The target was Gp13, taken as this sequence: MSKINAKEVIATILSELLKDKTIAKFGTDYPTTWNQFPLVIYRTADKPLAVDSDKLELRTEWNITLEIYHQSTVTQIAQQIVDRLSAIGFLCALTDANTAGLKRVICTASGVVDNATKHVYHK

The starting nanobody, numbered sequentially along its chain, was: QVQLVESGGGLVQPGRSLRLSCAASGYNVRYLSMAWYRQAPGKQRELVASISASGRTDYADSVKGRFTISRDNGKNTVYLQMNSLKPEDTAVYYCNVVALNYWGQGTQVTVSS

Folding the sequences together gives this model.
């Protein structure tokens, strides 16, 4: 039984937003040149919550942090990301965190993946 | 539980039309990208059409102009309208949630004279 990799799920969602031109760039590392906006930087962390007798991971807790940067409003971009993550089952929160003359929103998302059913639920 | 159920396949003559349906349960197709794939005997599964959450569609070159993917958010269902069917379109057609890599059981389409 393979587990869901939420990092791949996030990358897929952000790739769709890139193709739709909703964002100009995304990645897990800050860029060396800050000239492509809107920009999304994301990080994920995972933690096993249940393992069967064969050491197979039955449920995995995922924590996702996205930083959304733009020179203008980020509200619609943030909401599009929240809508997609929430539809999968993640619990999301948004925090305004403008910095260095840029608009920035931090989106945190959390959820538990049942690796057998691929269902995502939150605590 | 997430489920995808494909339907609408059958045996048809070349030049005819079929409409495939993919009924989803367990999540909302409105916010997720959906795709149709097909697999003919002895061949690899190939992408046929996709529809993004924003409604943007993409098609394989072999079906462009003949097939149309659409979504009915009220019915939580994705469709593939297949016009001008050719024997080369014979395959099992699968619905898929792109981000989650979930697959249905498939529906057989056979185009022969």
């Amino acid at each position: 039984m393979s587990k869901i990799n939420a990092k791949e799920v996030i990358a897929t969602i952000l790739s769709e937003l890139l193709k739709d031109k909703t964002i100009a760039k995304f990645g897990t590392d800050y860029p060396t040149t800050w000239n492509q906006f809107p920009l999304v930087i994301y990080r994920t962390a995972d933690k096993p919550l249940a393992v069967d007798s064969d050491k197979l991971e039955l449920r995995t807790e995922w924590n996702i942090t996205l930083e959304i940067y733009h020179q203008s409003t980020v509200t619609q971009i943030a909401q599009q990301i929240v809508d997609r993550l929430s539809a999968i089952g993640f619990l999301c929160a948004l925090t305004d965190a403008n910095t260095a003359g840029l608009k920035r929103v931090i989106c945190t998302a959390s959820g538990v993946v049942d690796n057998a059913t691929k269902h995502v639920y939150h605590k | 539980q997430v489920q995808l159920v494909e339907s609408g396949g059958g045996l048809v003559q070349p030049g005819r039309s079929l409409r495939l349906s993919c009924a989803a349960s367990g999540y909302n197709v409105r916010y997720l990208s959906m795709a149709w794939y097909r697999q003919a005997p002895g061949k690899q599964r190939e992408l046929v059409a996709s529809i993004s959450a924003s409604g943007r569609t993409d098609y394989a070159d072999s079906v462009k102009g003949r097939f149309t993917i659409s979504r009915d958010n009220g019915k939580n269902t994705v469709y593939l309208q297949m016009n001008s069917l050719k024997p080369e379109d014979t395959a099992v057609y699968y619905c898929n949630v792109v981000a989650l890599n979930y697959w249905g059981q498939g529906t057989q389409v056979t185009v022969s004279s």

The structures and binding effects described here all came from computation, and none was measured.

The first round made the edit Y27W in the nanobody's CDR1, and predicted affinity increased. Tyr27 had only grazed the target's Ala87, while the larger tryptophan reached both Ala87 and Ile88, though still lightly. Elsewhere, the nanobody's Leu32 gained packing against Ala87, and its framework residue Val2 settled against the target's His119. The benefit may therefore have come as much from how the neighbors sat as from the new ring. We carried Trp27 forward.

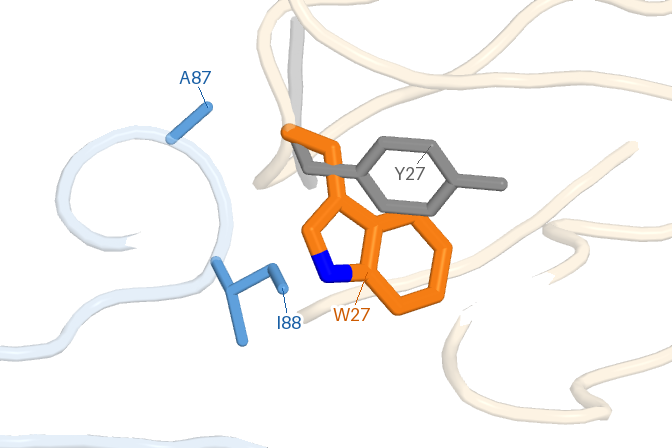
Y27W beside the target's Ala87 and Ile88, with the old side chain in gray, the new one in orange and target residues in blue. Only one of the repeated predictions is pictured each time, with dashes for its possible hydrogen bonds; a bond that most other predictions lack is treated as absent in the text.

Round two tried A53Q in CDR2, which was expected to reduce affinity greatly. Ala53 had made only glancing contact with the target's Arg84, yet with glutamine there, the nanobody could not be placed on the target with confidence. Perhaps the longer side chain lacked room, but no reliable structure showed this. We kept alanine.

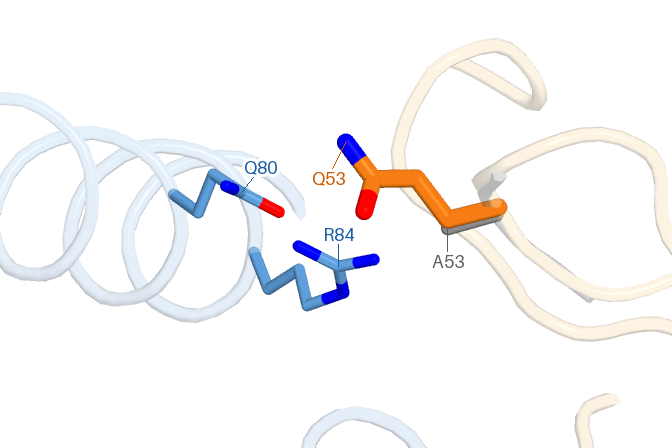
A53Q laid onto the earlier design's pose, with the target's Gln80 and Arg84.

Next door, S54Q was predicted to destabilize the complex in round three. Ser54 had formed a hydrogen bond with the target's Asp20. Glutamine bonded to the target's Gln80 instead, and the nanobody's Leu32 lost its packing on Ile88. The longer side chain had found a different partner, and the exchange apparently did not cover what was given up. Serine stayed.

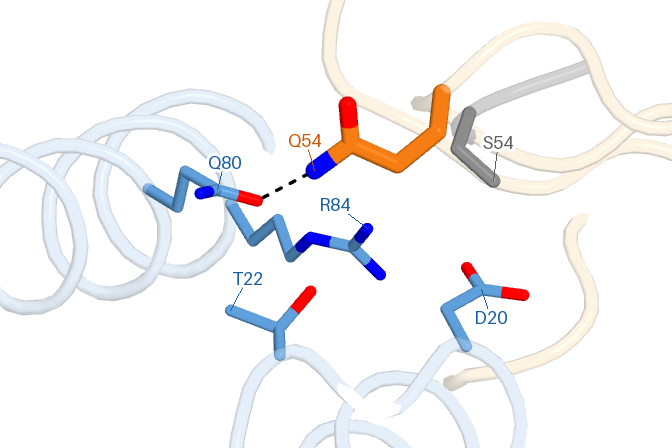
S54Q among the target's Asp20, Thr22, Gln80 and Arg84.

In round four, the CDR1 edit L32I decreased predicted affinity relative to the best design so far. Leu32 had rested on both Ala87 and Ile88 of the target, whereas isoleucine held only Ala87. These two side chains have the same atoms, but isoleucine branches closer to the backbone. That difference in shape probably cost the nonpolar contact with Ile88, and we stayed with leucine.

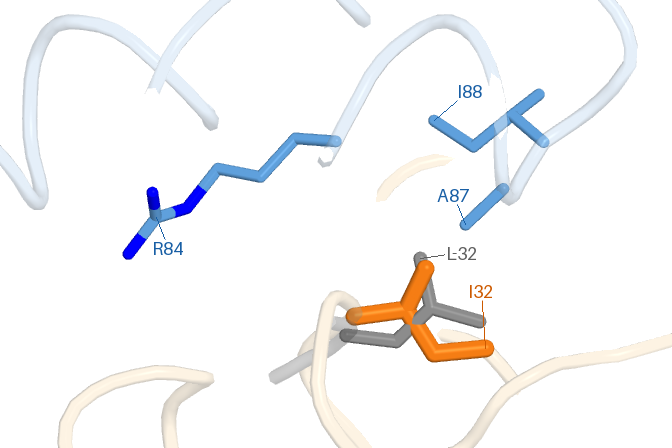
L32I against the target's Arg84, Ala87 and Ile88.

Round five brought S54N, and predicted affinity was essentially unchanged. Asparagine preserved serine's hydrogen bond to the target's Asp20 and added one to Arg84, as an amide that both donates and accepts can do. Set beside the glutamine result, this suggested that staying on Asp20 mattered more than collecting new partners. With no clear gain, the best design so far kept Ser54.

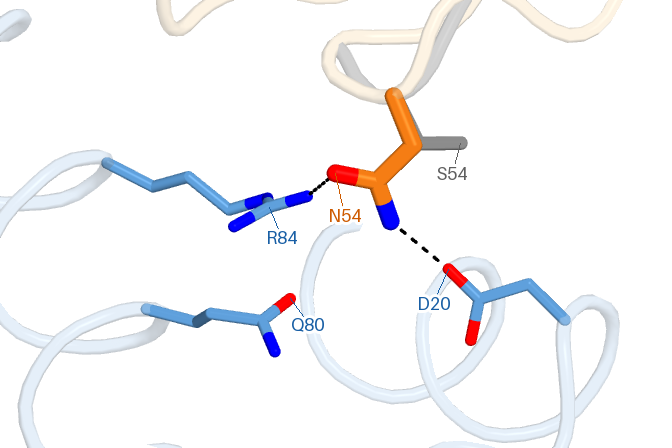
S54N with the target's Asp20, Gln80 and Arg84.

Y31N, in round six, was predicted to destabilize the complex severely. Tyr31 in CDR1 had packed against Asp83 and Ala87, on a helical stretch of the target, and the asparagine variant gave no trustworthy binding arrangement. A small polar amide would plausibly cover that surface much less well than a broad ring. The edit was dropped.

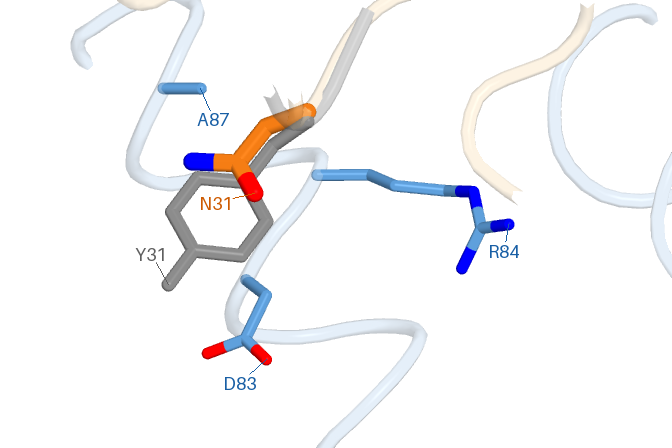
Y31N superimposed on the earlier design's pose, near the target's Asp83, Arg84 and Ala87.

In round seven came N28W, also in CDR1, and predicted affinity fell sharply. Asn28 had just brushed the target's Ala87, and with tryptophan the position of the nanobody became uncertain. So slight an original contact did not explain the loss, although bulk or a change in loop shape might have. The substitution that had helped at position 27 did not transfer to its neighbor, and Asn28 remained.

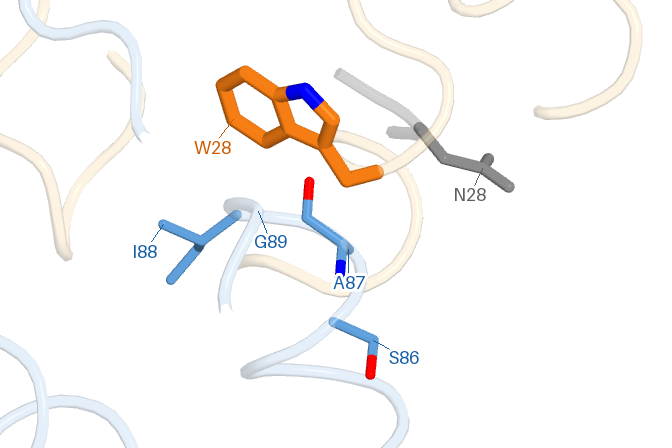
N28W placed on the earlier design's pose, alongside the target's Ser86, Ala87, Ile88 and Gly89.

Round eight tested Y31D, which was expected to reduce affinity by a wide margin. No dependable model of the complex emerged. Aspartate removed the ring that had lain on the target's Asp83 and Ala87, and it would have brought a negative charge near Asp83. Since neutral asparagine had also fared badly, losing the ring seemed the simpler explanation. We retained tyrosine.

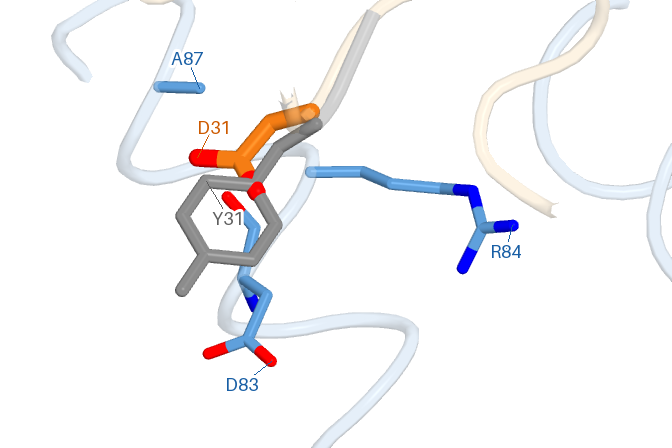
Y31D overlaid on the earlier design's pose, with the target's Asp83, Arg84 and Ala87.

Round nine combined L32I, R56Y and L100Y, and together they were predicted to destabilize the complex greatly. Before the edits, Leu32 had packed on the target's Ala87 and Ile88, Arg56 in CDR2 had leaned on Lys19 and formed a salt bridge with Asp20, and Leu100 in CDR3 had packed on Ile88. Afterward, no contact could be assigned reliably. L32I had already been unfavorable alone, but we could not separate the shares of the three edits, and none was kept.

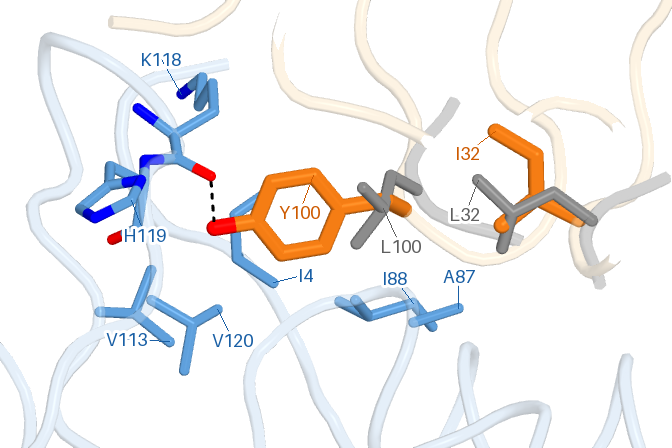
L100Y and L32I, with target residues including Ile4, Ala87, Ile88 and Lys118.

With S33Y, A53D and A99V in round ten, predicted affinity decreased steeply. Ser33 in CDR1 had hydrogen-bonded to the target's Glu16, Ala53 had lain lightly against Arg84, and Ala99 in CDR3 had skimmed Val9, Thr12, Ile13 and Ile88. The variant had no well-determined place on the target. Enlarging all these small side chains at once may have crowded the interface, though no single edit could be blamed. All were discarded.

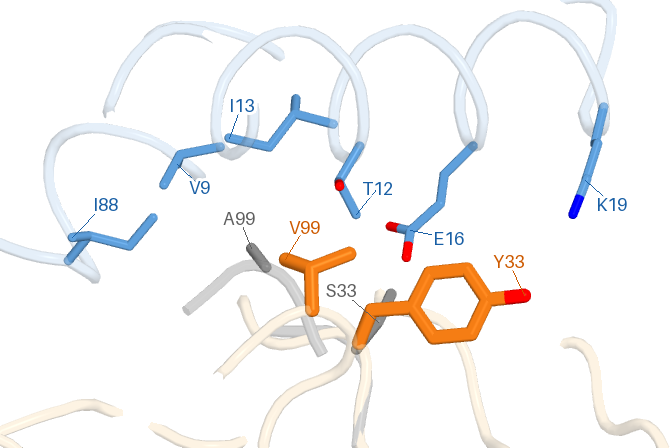
A99V and S33Y laid onto the earlier design's pose, with target residues including Val9, Thr12, Ile13, Glu16 and Ile88.

Round eleven made the CDR3 edit Y102M, which was expected to leave affinity about where it was. Tyrosine had packed against Lys118, on a strand of the target, and methionine did likewise. Much of a lysine side chain is hydrocarbon, so either a ring or a flexible nonpolar chain can rest along it. The best design so far kept Tyr102.

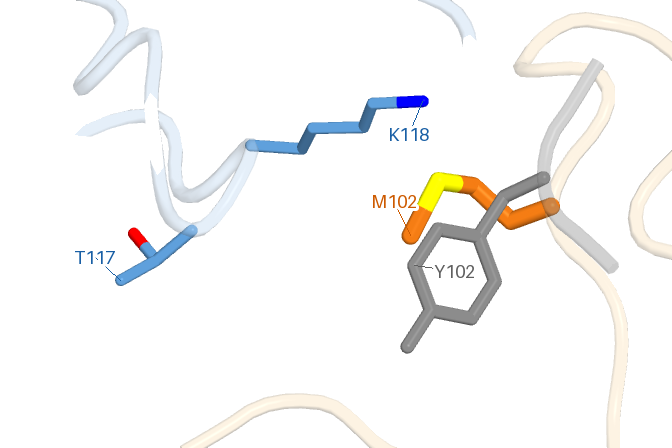
Y102M next to the target's Thr117 and Lys118.

A53S, R56S and V98L went in together in round twelve and were expected to reduce affinity substantially. Ala53 had been in light contact with the target's Arg84, as had Val98 in CDR3 with Thr12, while Arg56 had engaged Lys19 and Asp20. The edited nanobody could not be positioned with any certainty. Serine could not supply arginine's salt bridge, but the two slightly enlarged side chains were also possible causes. We kept none of these edits.

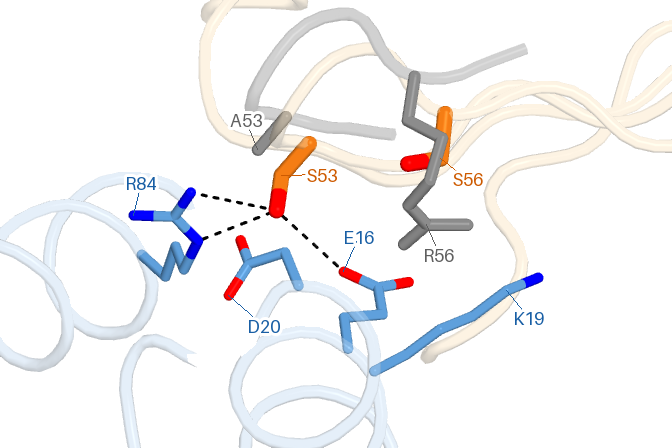
A53S and R56S, with the target's Glu16, Lys19, Asp20 and Arg84.

Round thirteen combined Y31F, S52R and L100I, a set predicted to stabilize the complex. Phe31 kept tyrosine's packing on the target's Asp83 and Ala87 while shedding the hydroxyl. In CDR2, Ser52 had made no consistent contact, but arginine packed on the target's Glu16 and Asp20 and formed a salt bridge with Asp20, a natural match for this acidic patch. Ile100 held leucine's contact with Ile88 and extended the nonpolar packing to the target's Ile4 and Val9. Meanwhile, the nanobody's Arg56 stopped packing on Lys19. This round alone could not divide the credit, and all three edits entered the best design so far.

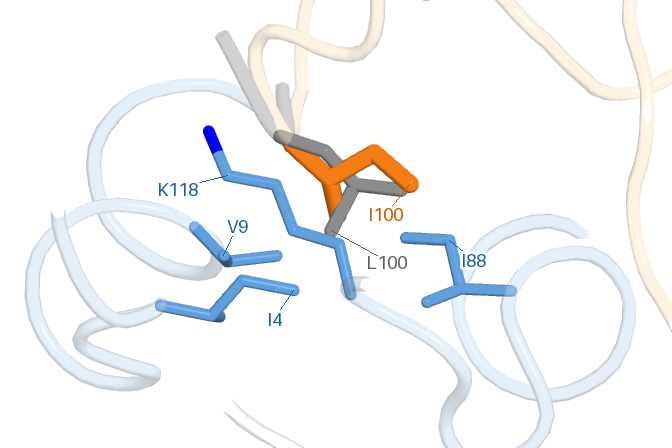
L100I among the target's Ile4, Val9, Ile88 and Lys118.

In round fourteen, S33E was expected to enhance affinity. Serine had hydrogen-bonded to the target's Glu16, and glutamate now packed against that residue, putting two negative charges close together. Ordinarily we would count that as a penalty, so this contact did not readily explain the result. Elsewhere, though, the backbone of the nanobody's Ala53 gained a hydrogen bond to Glu16, and Ala99 packed on the target's Ile13, while Ile100 let go of Ile4. Those adjustments may have outweighed the repulsion, which Arg52, also touching Glu16, could have softened. We carried Glu33 forward.

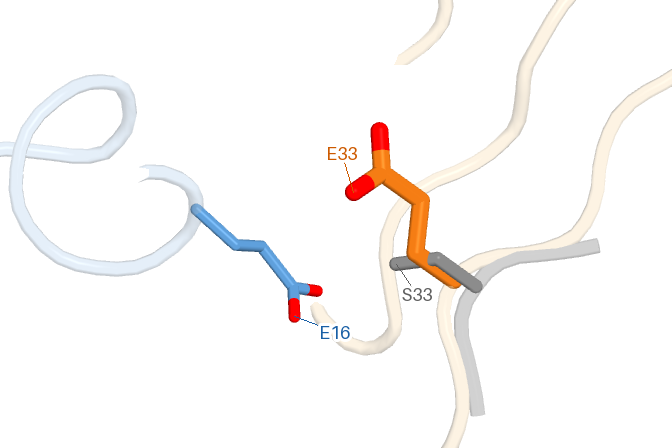
S33E beside the target's Glu16.

Round fifteen tried R52T, and predicted affinity decreased. Threonine still packed on the target's Glu16, but being short and neutral, it could not replace arginine's salt bridge to Asp20. This single edit supported the idea that the long, positively charged side chain was contributing in its own right. Arg52 stayed.

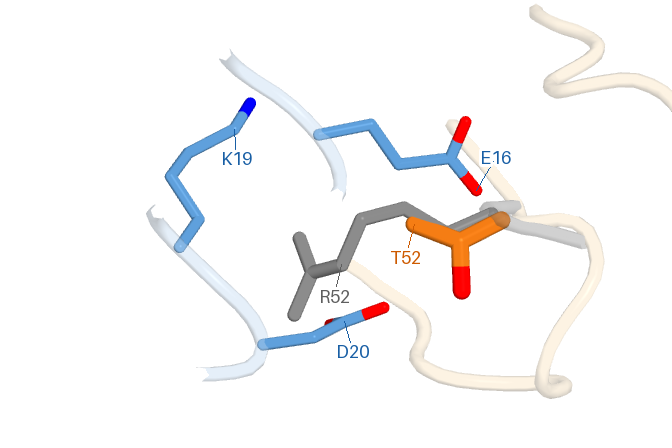
R52T with the target's Glu16, Lys19 and Asp20.

F31Y, L32I and I100L, applied together in round sixteen, were predicted to destabilize the complex strongly. Phe31 had packed on the target's Asp83 and Ala87, Leu32 on Ala87 and Ile88, and Ile100 on Val9 and Ile88. Each edit looked conservative, yet the variant yielded no reliable binding geometry. All touched residues gathered around Ala87 and Ile88, which suggested that exact shape mattered there, without singling out a cause. The set was dropped.

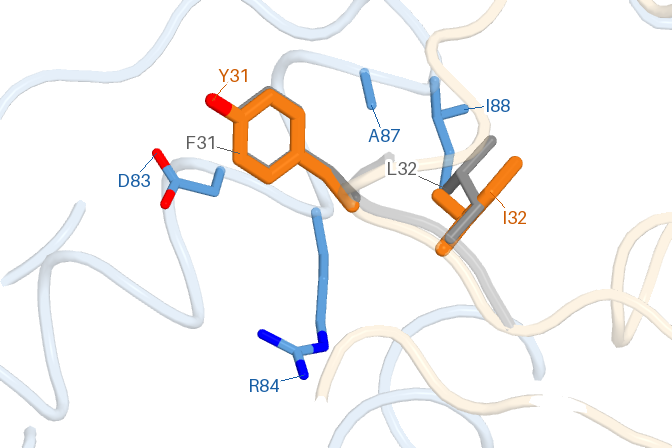
F31Y and L32I superimposed on the earlier design's pose, near the target's Asp83, Arg84, Ala87 and Ile88.

Round seventeen made F31Y alone, and predicted affinity dropped drastically. Phenylalanine had lain on the target's Asp83 and Ala87, and restoring the hydroxyl left the nanobody's placement unresolved. That edit could by itself have accounted for the previous round. Tyrosine had made these same contacts in earlier designs, so the contacts did not explain the loss. Perhaps the intervening edits had left less room for a hydroxyl. We kept Phe31.

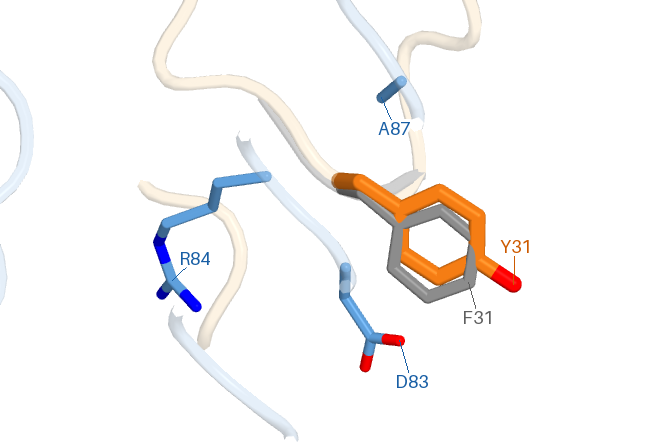
F31Y placed on the earlier design's pose, with the target's Asp83, Arg84 and Ala87.

R52Y, in round eighteen, was expected to reduce affinity greatly. Like threonine, tyrosine kept the packing on the target's Glu16 and lost the salt bridge to Asp20, but here the disturbance spread. The nanobody's Glu33 came off Glu16, Ser54 lost its hydrogen bond to Asp20, and Ala99 no longer packed on Ile13, although Ile100 regained Ile4. The rigid ring probably unsettled its neighbors as well as removing the charge. Arginine was retained.

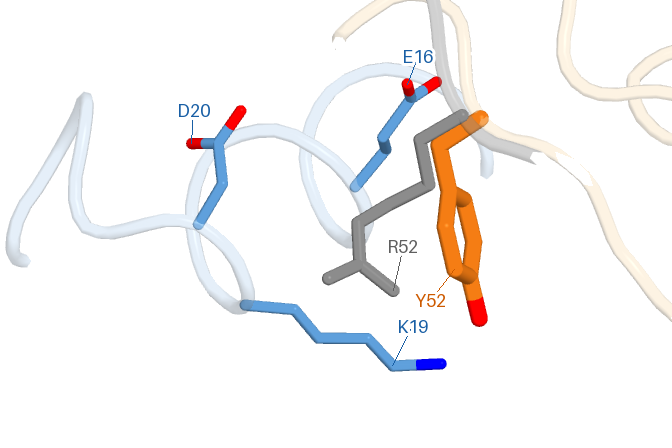
R52Y alongside the target's Glu16, Lys19 and Asp20.

In round nineteen, R56S was predicted to leave the stability of the complex roughly unchanged. Arg56 had formed a salt bridge with the target's Asp20 and a hydrogen bond to its backbone, whereas serine scarcely reached that residue. Losing so much with so little effect suggested that Arg52 and Ser54 already served Asp20 well enough. Arg52 had been absent in round twelve, so this result did not settle what had happened there. We kept Arg56.

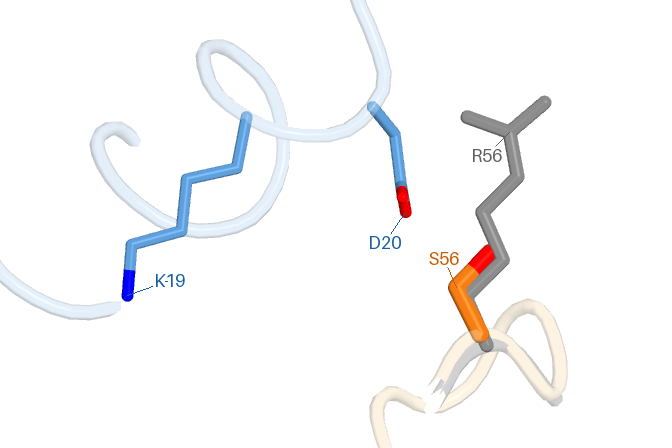
R56S near the target's Lys19 and Asp20.

The best design overall was the one from round fourteen, carrying Y27W, Y31F, S33E, S52R and L100I. Its interface was modelled with confidence, and its predicted affinity was far above that of the starting nanobody.

Its sequence was: QVQLVESGGGLVQPGRSLRLSCAASGWNVRFLEMAWYRQAPGKQRELVASIRASGRTDYADSVKGRFTISRDNGKNTVYLQMNSLKPEDTAVYYCNVVAINYWGQGTQVTVSS

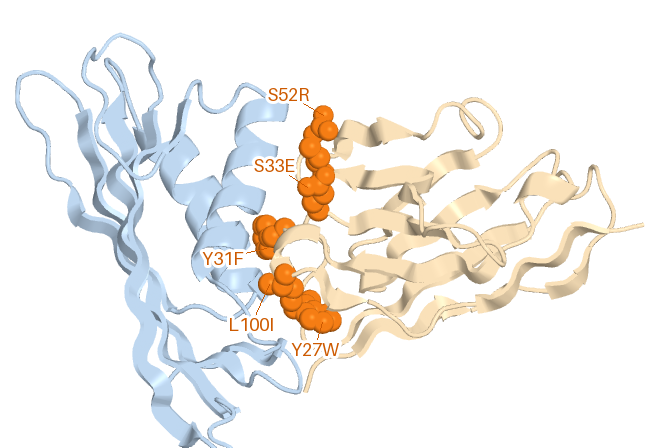
The whole final complex, with the target in pale blue, the nanobody in pale orange and side chains that differ from the start as orange spheres.

So what did Gp13 want from a binder? The predictions favored well-fitted nonpolar side chains on its helical surface: phenylalanine at nanobody position 31 against the target's Asp83 and Ala87, and leucine at 32 against Ala87 and Ile88, with tryptophan at 27 nearby. Ile100 and Ala99 continued that packing onto the target's Val9, Ile88 and Ile13, although neither position was tested alone. Against the target's Lys118, either tyrosine or methionine served at 102.

At the target's acidic Glu16 and Asp20, the predictions favored arginine at nanobody position 52 and a short hydrogen-bonding side chain, serine or asparagine, at 54. Glutamate was preferred to serine at 33 despite the like charge, though it was tried only with Arg52 present. In that setting, Arg56 appeared dispensable.

The predictions argued against small polar residues at nanobody position 31, and against tyrosine there in the final design. They also disfavored isoleucine at 32, threonine or tyrosine at 52, glutamine at 54, and bulk in the form of tryptophan at 28 or glutamine at 53, where a light contact was no promise of spare room.